Redesigning a minibinder for a Streptomyces CPCC domain protein

The target is a cysteine-rich CPCC domain-containing protein from Streptomyces.

Target sequence: MRSVEDEDVCRVCGYTDGSQFFEDTWPTHIICDCCGWESGTQALGLEGTREYRGLWLGQGAEWFSRGARPKDRDVLEQVRNIPAHSR

Starting binder: DEEEEREEELKEYFEILKILAESVLSPGEAKELTEEFDDLDYKENARKFYDFLVAYYEDNAPDNPFMARYIKFAGKLIEEMIEEVEEIEEEQ

The predicted pose of the binder on its target:
Amino acid sequence: MRSVEDEDVCRVCGYTDGSQFFEDTWPTHIICDCCGWESGTQALGLEGTREYRGLWLGQGAEWFSRGARPKDRDVLEQVRNIPAHSR
Amino acid sequence: DEEEEREEELKEYFEILKILAESVLSPGEAKELTEEFDDLDYKENARKFYDFLVAYYEDNAPDNPFMARYIKFAGKLIEEMIEEVEEIEEEQ
């Protein structure tokens, strides 16, 4: 089975604002506003993704980007949104 | 069917516990822990997970400040999940 070519949900924390982290299977190098994960550069593969997520959770699931934080942020909703292939 | 919807919502909390376990433990340890969960008793599953994390920390990294913060945060998420489960049960 072929993987999904586009991804607009952060593999680490489940956050999305519609921006694509991957297009046509290629990383866009966009940095997640929530956890700071950059597609194509950090936490490559499942083990690395889980390790980065553990670090992010261990710091208290802090918001990374200044000034982009959603007003009604819900960490549990974000965790539920993590793509199945990255859990 | 409302019972099926409620059960589906409660299963999402089971998945959250699994995600938390897999972020701290090796894949084999996480699988063994989550396989002991009772799908119908999400509060007991949350208690088992928290107790496991505390014991794991005490055995492997008793003075690691990163693990102490992780356990505190995981405990907070578990408490929030229990409160949400109780609200769902009260809204019958």
């Amino acid at each position: 089975m072929r993987s999904v070519e586009d991804e607009d949900v952060c593999r680490v924390c489940g956050y999305t604002d519609g921006s694509q982290f991957f297009e046509d299977t290629w990383p866009t190098h966009i940095i997640c506003d929530c956890c700071g994960w950059e597609s194509g550069t950090q936490a490559l593969g499942l083990e690395g993704t889980r390790e980065y997520r553990g670090l992010w959770l261990g710091q208290g699931a802090e918001w990374f980007s200044r000034g982009a934080r959603p007003k009604d942020r819900d960490v549990l909703e974000q965790v539920r949104n993590i793509p199945a292939h990255s859990r | 069917d409302e019972e099926e919807e409620r059960e589906e919502e409660l299963k999402e909390y089971f998945e959250i516990l699994k995600i938390l376990a897999e972020s701290v433990l090796s894949p084999g340890e996480a699988k063994e822990l989550t396989e002991e969960f009772d799908d119908l008793d999400y509060k007991e599953n949350a208690r088992k997970f928290y107790d496991f994390l505390v014991a794991y920390y005490e055995d492997n990294a008793p003075d690691n400040p990163f693990m102490a913060r992780y356990i505190k945060f995981a405990g907070k998420l578990i408490e929030e999940m229990i409160e949400e489960v109780e609200e769902i049960e009260e809204e019958q």

All structures and binding effects here come from computer prediction, not laboratory measurement.

The first step makes three swaps in the starting binder, E15->R, R69->H and Y70->W, and is predicted to reduce affinity. Originally E15 forms a salt bridge with target R87, Y70 rests against target L57 and G58, and R69 grazes G58. The variant has no reliable placement on the target. Putting a positive charge opposite R87 could contribute, but the swaps cannot be judged separately.

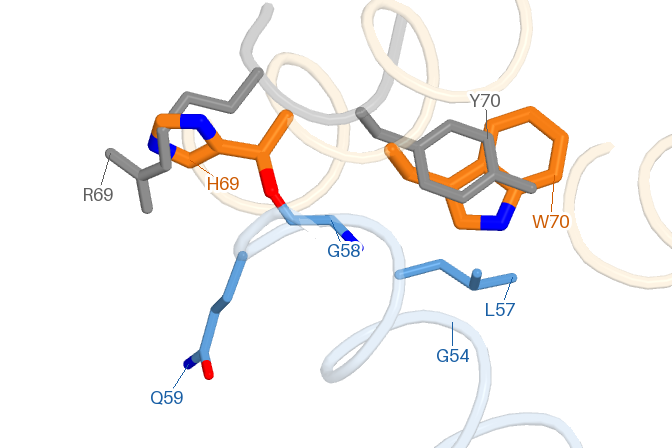
R69->H and Y70->W near target G54, L57, G58 and Q59, with old side chains gray, new ones orange and target residues blue. Here and below, any dashes link polar atoms that lie close in one sampled model; the text goes by what most predictions agree on, which may be fewer bonds.

For R69->H, F73->A and E80->S, the predicted outcome against the starting design is a loss. Binder F73 covers target L57, G60 and A61, while R69 and E80 make only glancing contact. Shrinking the ring to a methyl group may leave that surface uncovered, though with no dependable model of the complex this is a guess.

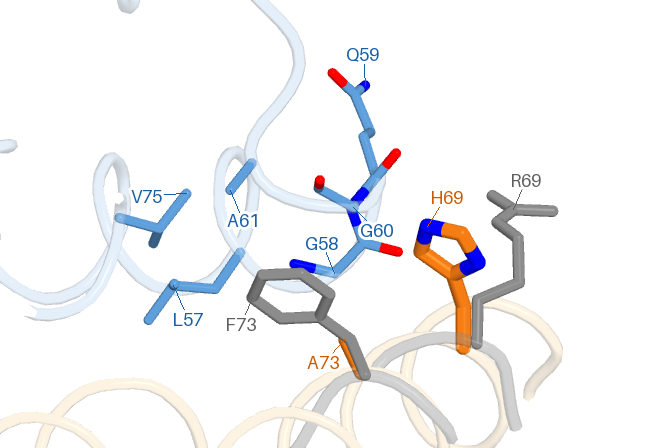
F73->A and R69->H beside target L57 through A61 and V75, with the variant laid onto the earlier pose.

The variant with P27->A, L77->H and E84->H seems a weaker binder in the model, which cannot place it with confidence. Binder P27 only brushes target R50, but L77 lies against target L76 and E84 pairs with target R80. Histidine is more polar than leucine and lacks glutamate's negative charge, so either contact could suffer.

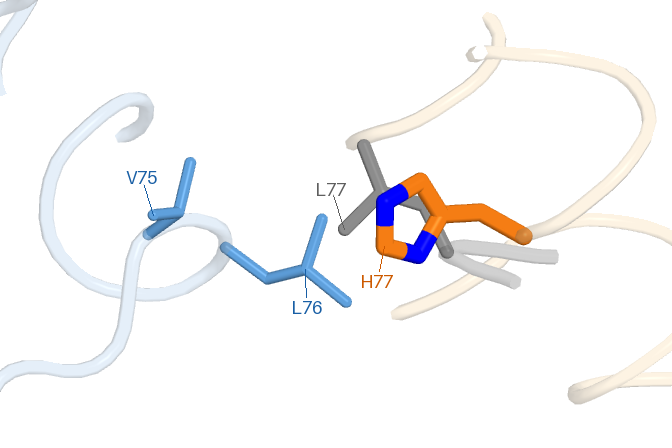
L77->H next to target V75 and L76.

Modelling suggests that I16->E, L20->N and E80->Y loosen binding. In the starting binder, I16 sits among target L76, V79 and R80, L20 meets L57, and E80 skims L76. No convincing arrangement survives the swaps. Polar groups are costly to bury against greasy side chains, a plausible problem at both 16 and 20.

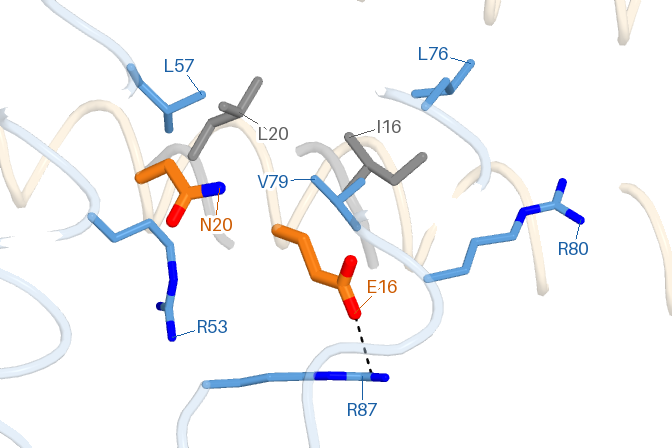
I16->E and L20->N facing target R53, L57, L76, V79, R80 and R87.

Combining L20->I, F73->N and E84->R has the predicted consequence of strengthening binding. N73 gives up the ring's contact with target L57 and A61, stays against G60, and hydrogen bonds to the backbone of G58. Glycine leaves its backbone accessible, which suits a small polar partner. Position 84 trades its salt bridge with target R80 for bridges to the acidic D74 and E77, and also leans on L76. I20 has no consistent contact, where leucine reached target L57.

Nearby, binder Y70 gains a hydrogen bond to the backbone of target G54, binder L77 reaches V75, and binder F66 leaves L55. No single swap can take the credit, and all three go into the working design, the best so far.

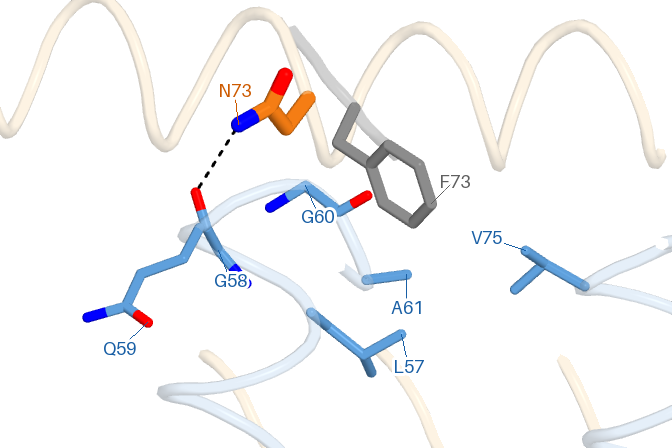
F73->N alongside target L57 through A61 and V75.

Against this working design, E12->A, E22->D and N73->V are predicted to lower affinity, and the binder's position becomes uncertain. Alanine cannot keep E12's salt bridge to target R80, aspartate shortens the reach toward target R50, and valine's side chain cannot hydrogen bond to G58. Any of these might matter.

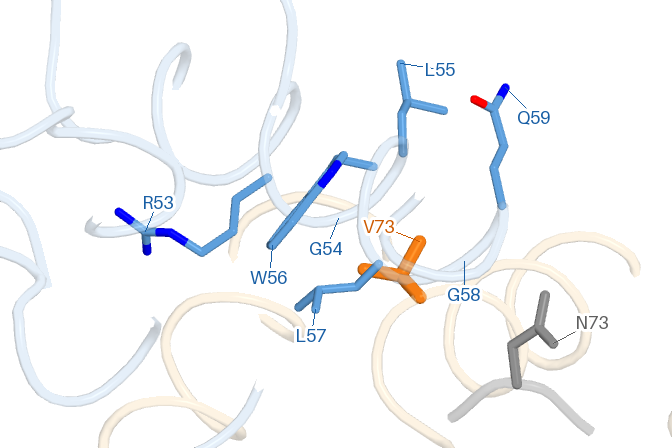
N73->V near target R53 through Q59, with the variant laid onto the earlier pose.

The computed outcome for E22->H alone is a gain. Histidine still lies against target R50 but loses glutamate's salt bridge, so that charge pair appears dispensable. A flat ring can stack against arginine, although the contacts do not really explain the improvement. H22 joins the working design.

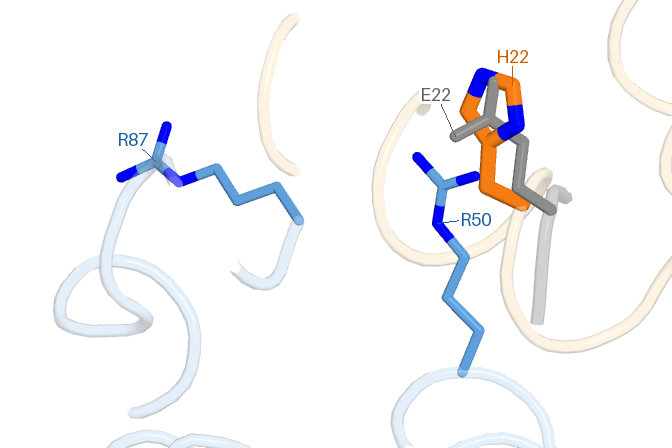
E22->H with target R50 and R87.

The M67->K variant looks no different as a binder in the model. Neither side chain makes lasting contact with the target, which probably explains the indifference. Binder M81 slips off target L76 without evident cost, and the working design keeps M67.

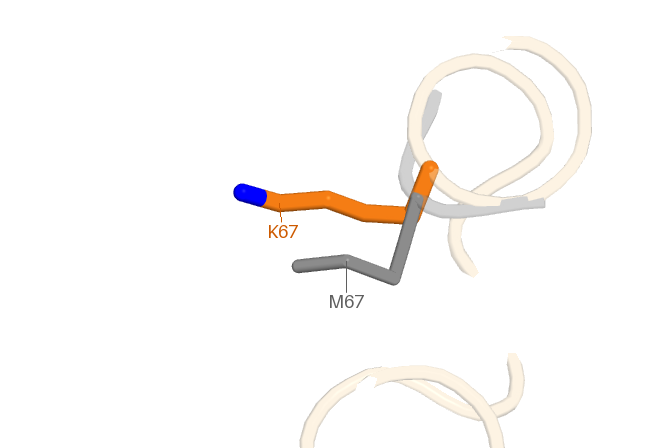
M67->K, with no target residue close enough to draw.

The modelled complex suggests that S23->A leaves binding about the same. Serine touches target R53 and hydrogen bonds to it, while alanine keeps only the touch, and binder M81 again loses target L76. The hydrogen bond seems to add little, though S23 stays.

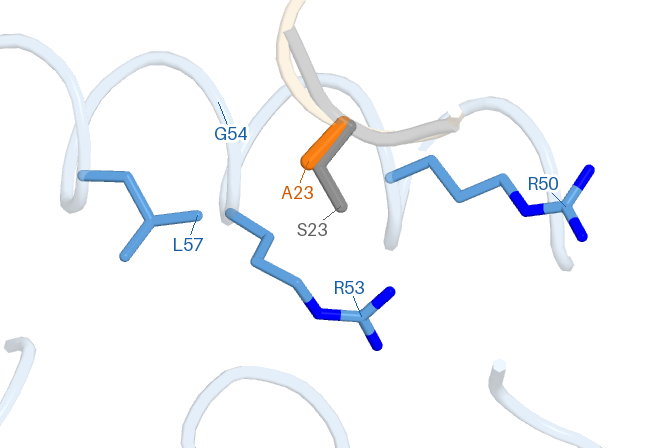
S23->A among target R50, R53, G54 and L57.

With Y70->H, predicted binding is preserved. Tyrosine lies over target G54 and G58 and hydrogen bonds to the G54 backbone, whereas the shorter histidine retains just the G58 contact. A ring against that glycine may be enough. The working design is unchanged.

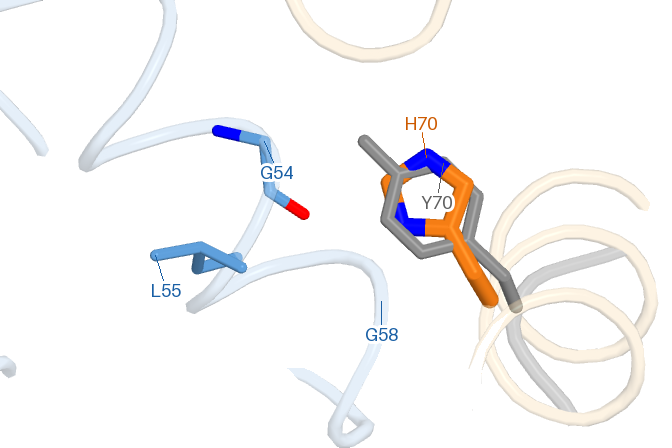
Y70->H beside target G54, L55 and G58.

S23->Q is predicted to reduce affinity sharply. Where serine fits against target R53, glutamine leaves the model without a trustworthy binding position. Glutamine can hydrogen bond too, and alanine is tolerated without doing so, which points to size: there is probably little room against this target helix.

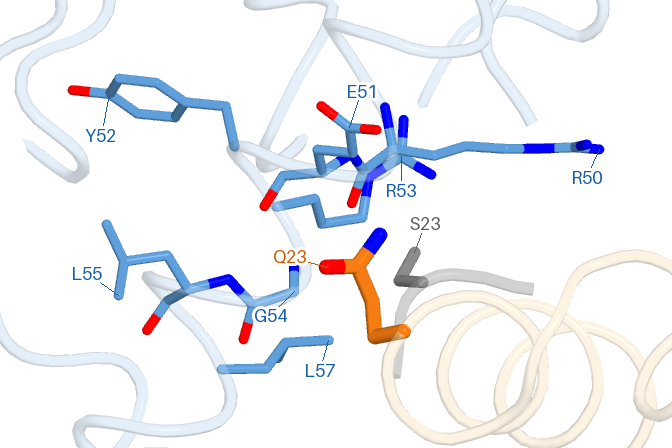
S23->Q near target R50 through L55 and L57, with the variant laid onto the earlier pose.

For N73->W, the modelled result is a loss. Tryptophan finds hydrophobic partners in target L57 and V75 but abandons G58, its backbone hydrogen bond, and G60. Farther along the helix, binder E80 and R84 lose target L76, and R84 loses its bridge to target D74. The bulky ring apparently shifts the helix, costing more than its new contacts repay.

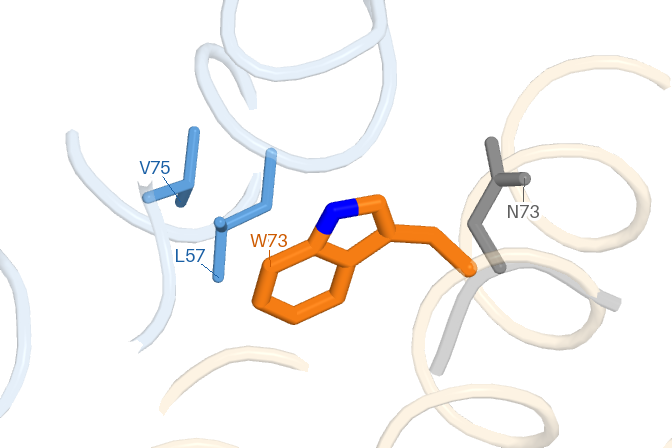
N73->W with target L57 and V75, the old binder laid onto the new pose.

The variant carrying Y13->N, I16->M and S23->F seems a far weaker binder, and no credible complex is predicted. Beforehand, binder Y13 just reaches target E77, I16 rests on V79 and R80, and S23 meets R53. Phenylalanine at 23 fits the crowding suspected with glutamine, though the other swaps may contribute.

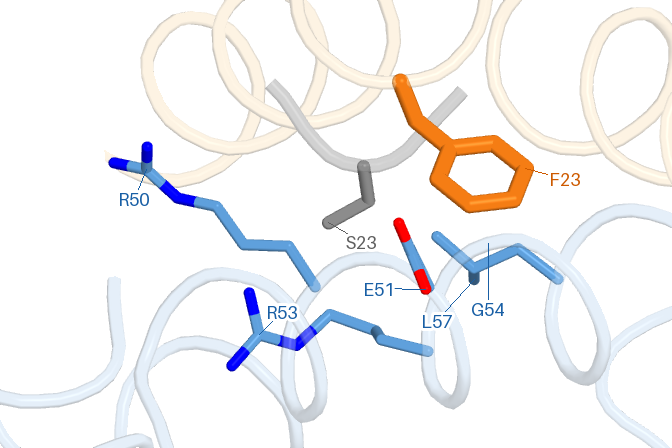
S23->F near target R50, E51, R53, G54 and L57, with the variant laid onto the earlier pose.

Modelling suggests that R69->G, Y70->R and E80->P weaken binding. Position 69 remains marginal, and R70 keeps target G58 but loses G54, much as the tolerated histidine does. P80 drops glutamate's contact with target L76, even as it removes a negative charge near target D74. Binder R84 also loses D74 and L76, and E12 no longer lies snugly against target R80. Glycine and proline both destabilize helices, so a disturbed binder helix is a reasonable suspect.

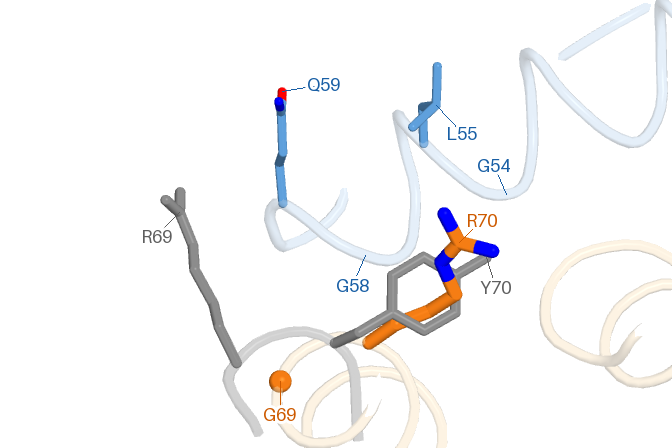
Y70->R and R69->G near target G54, L55, G58 and Q59.

Together, E12->K, I16->T and R69->Y leave predicted binding roughly unchanged. K12 still touches target R80 but replaces a salt bridge with like charges, T16 only skims the patch that isoleucine rests on, and binder E9 ends up near the similarly negative target E77. Meanwhile Y69 goes from arginine's faint contact to lying against target Q59 and hydrogen bonding to its backbone. Gains and losses may cancel, and none of these swaps is kept.

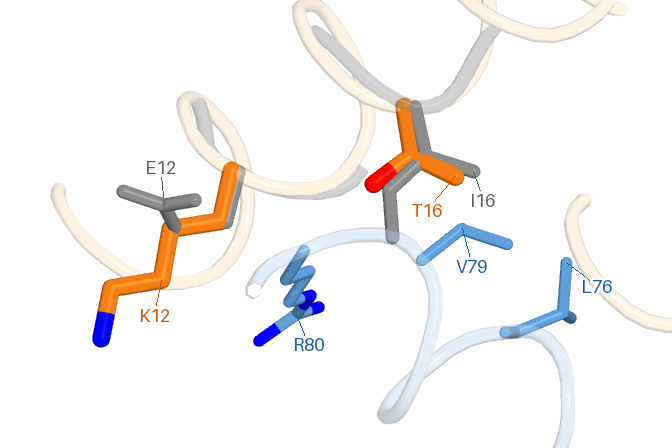
I16->T and E12->K opposite target L76, V79 and R80.

A55->R, A74->V and M81->I are predicted to enhance affinity greatly. Binder position 55 stays clear of the target, V74 gains a faint touch on target G58, and I81 meets target L76 as methionine does. These small contact changes do not explain so large a gain. Valine and the less flexible isoleucine might steady the binder's helix against the target, but no swap is tested alone. All three are kept.

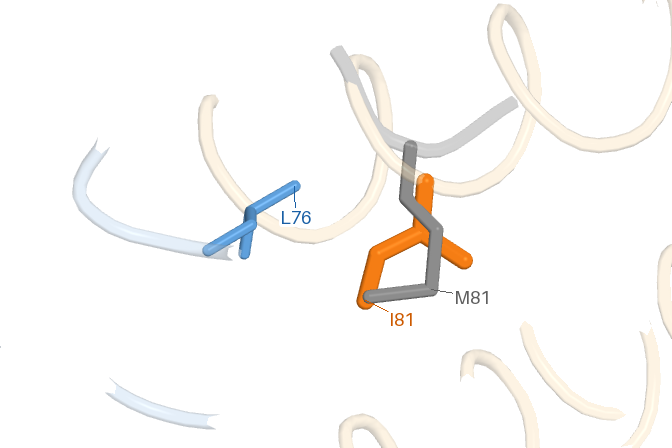
M81->I against target L76.

This working design is the best overall, with a confidently modelled interface and far better predicted binding than the start. It carries L20->I, E22->H, A55->R, F73->N, A74->V, M81->I and E84->R.

Final binder: DEEEEREEELKEYFEILKIIAHSVLSPGEAKELTEEFDDLDYKENARKFYDFLVRYYEDNAPDNPFMARYIKNVGKLIEEIIERVEEIEEEQ

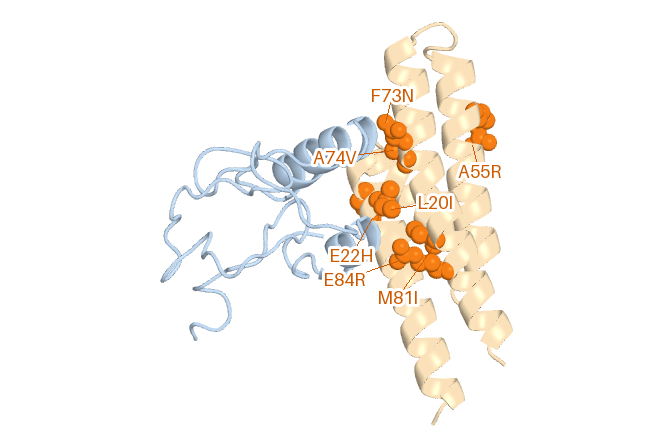
The final complex, with the target pale blue, the binder pale orange and side chains that differ from the start as orange spheres.

The predictions favor a binder that covers the target's L57, V75, L76 and V79 with aliphatic side chains, supplied here by I16, I19, I20, L77 and I81 on the first and fourth helices. At the target's G54 to G60 stretch, they favor a small hydrogen bonding residue, N73, beside a ring at 70, either tyrosine or histidine. Among the target's charged residues, R50 prefers histidine to glutamate at binder position 22, and R53 suits serine or alanine at 23. Binder R84 pairs with target D74, though it is only tested alongside other swaps. Binder E12 pairs with target R80, but that bridge can go when other changes accompany it.

The clearest things to avoid in these models are a larger side chain at 23 and tryptophan at 73. With less certainty, since the evidence comes from combined swaps, the predictions also discourage charged or strongly polar residues at 16, 20 and 77, and glycine or proline within the fourth helix.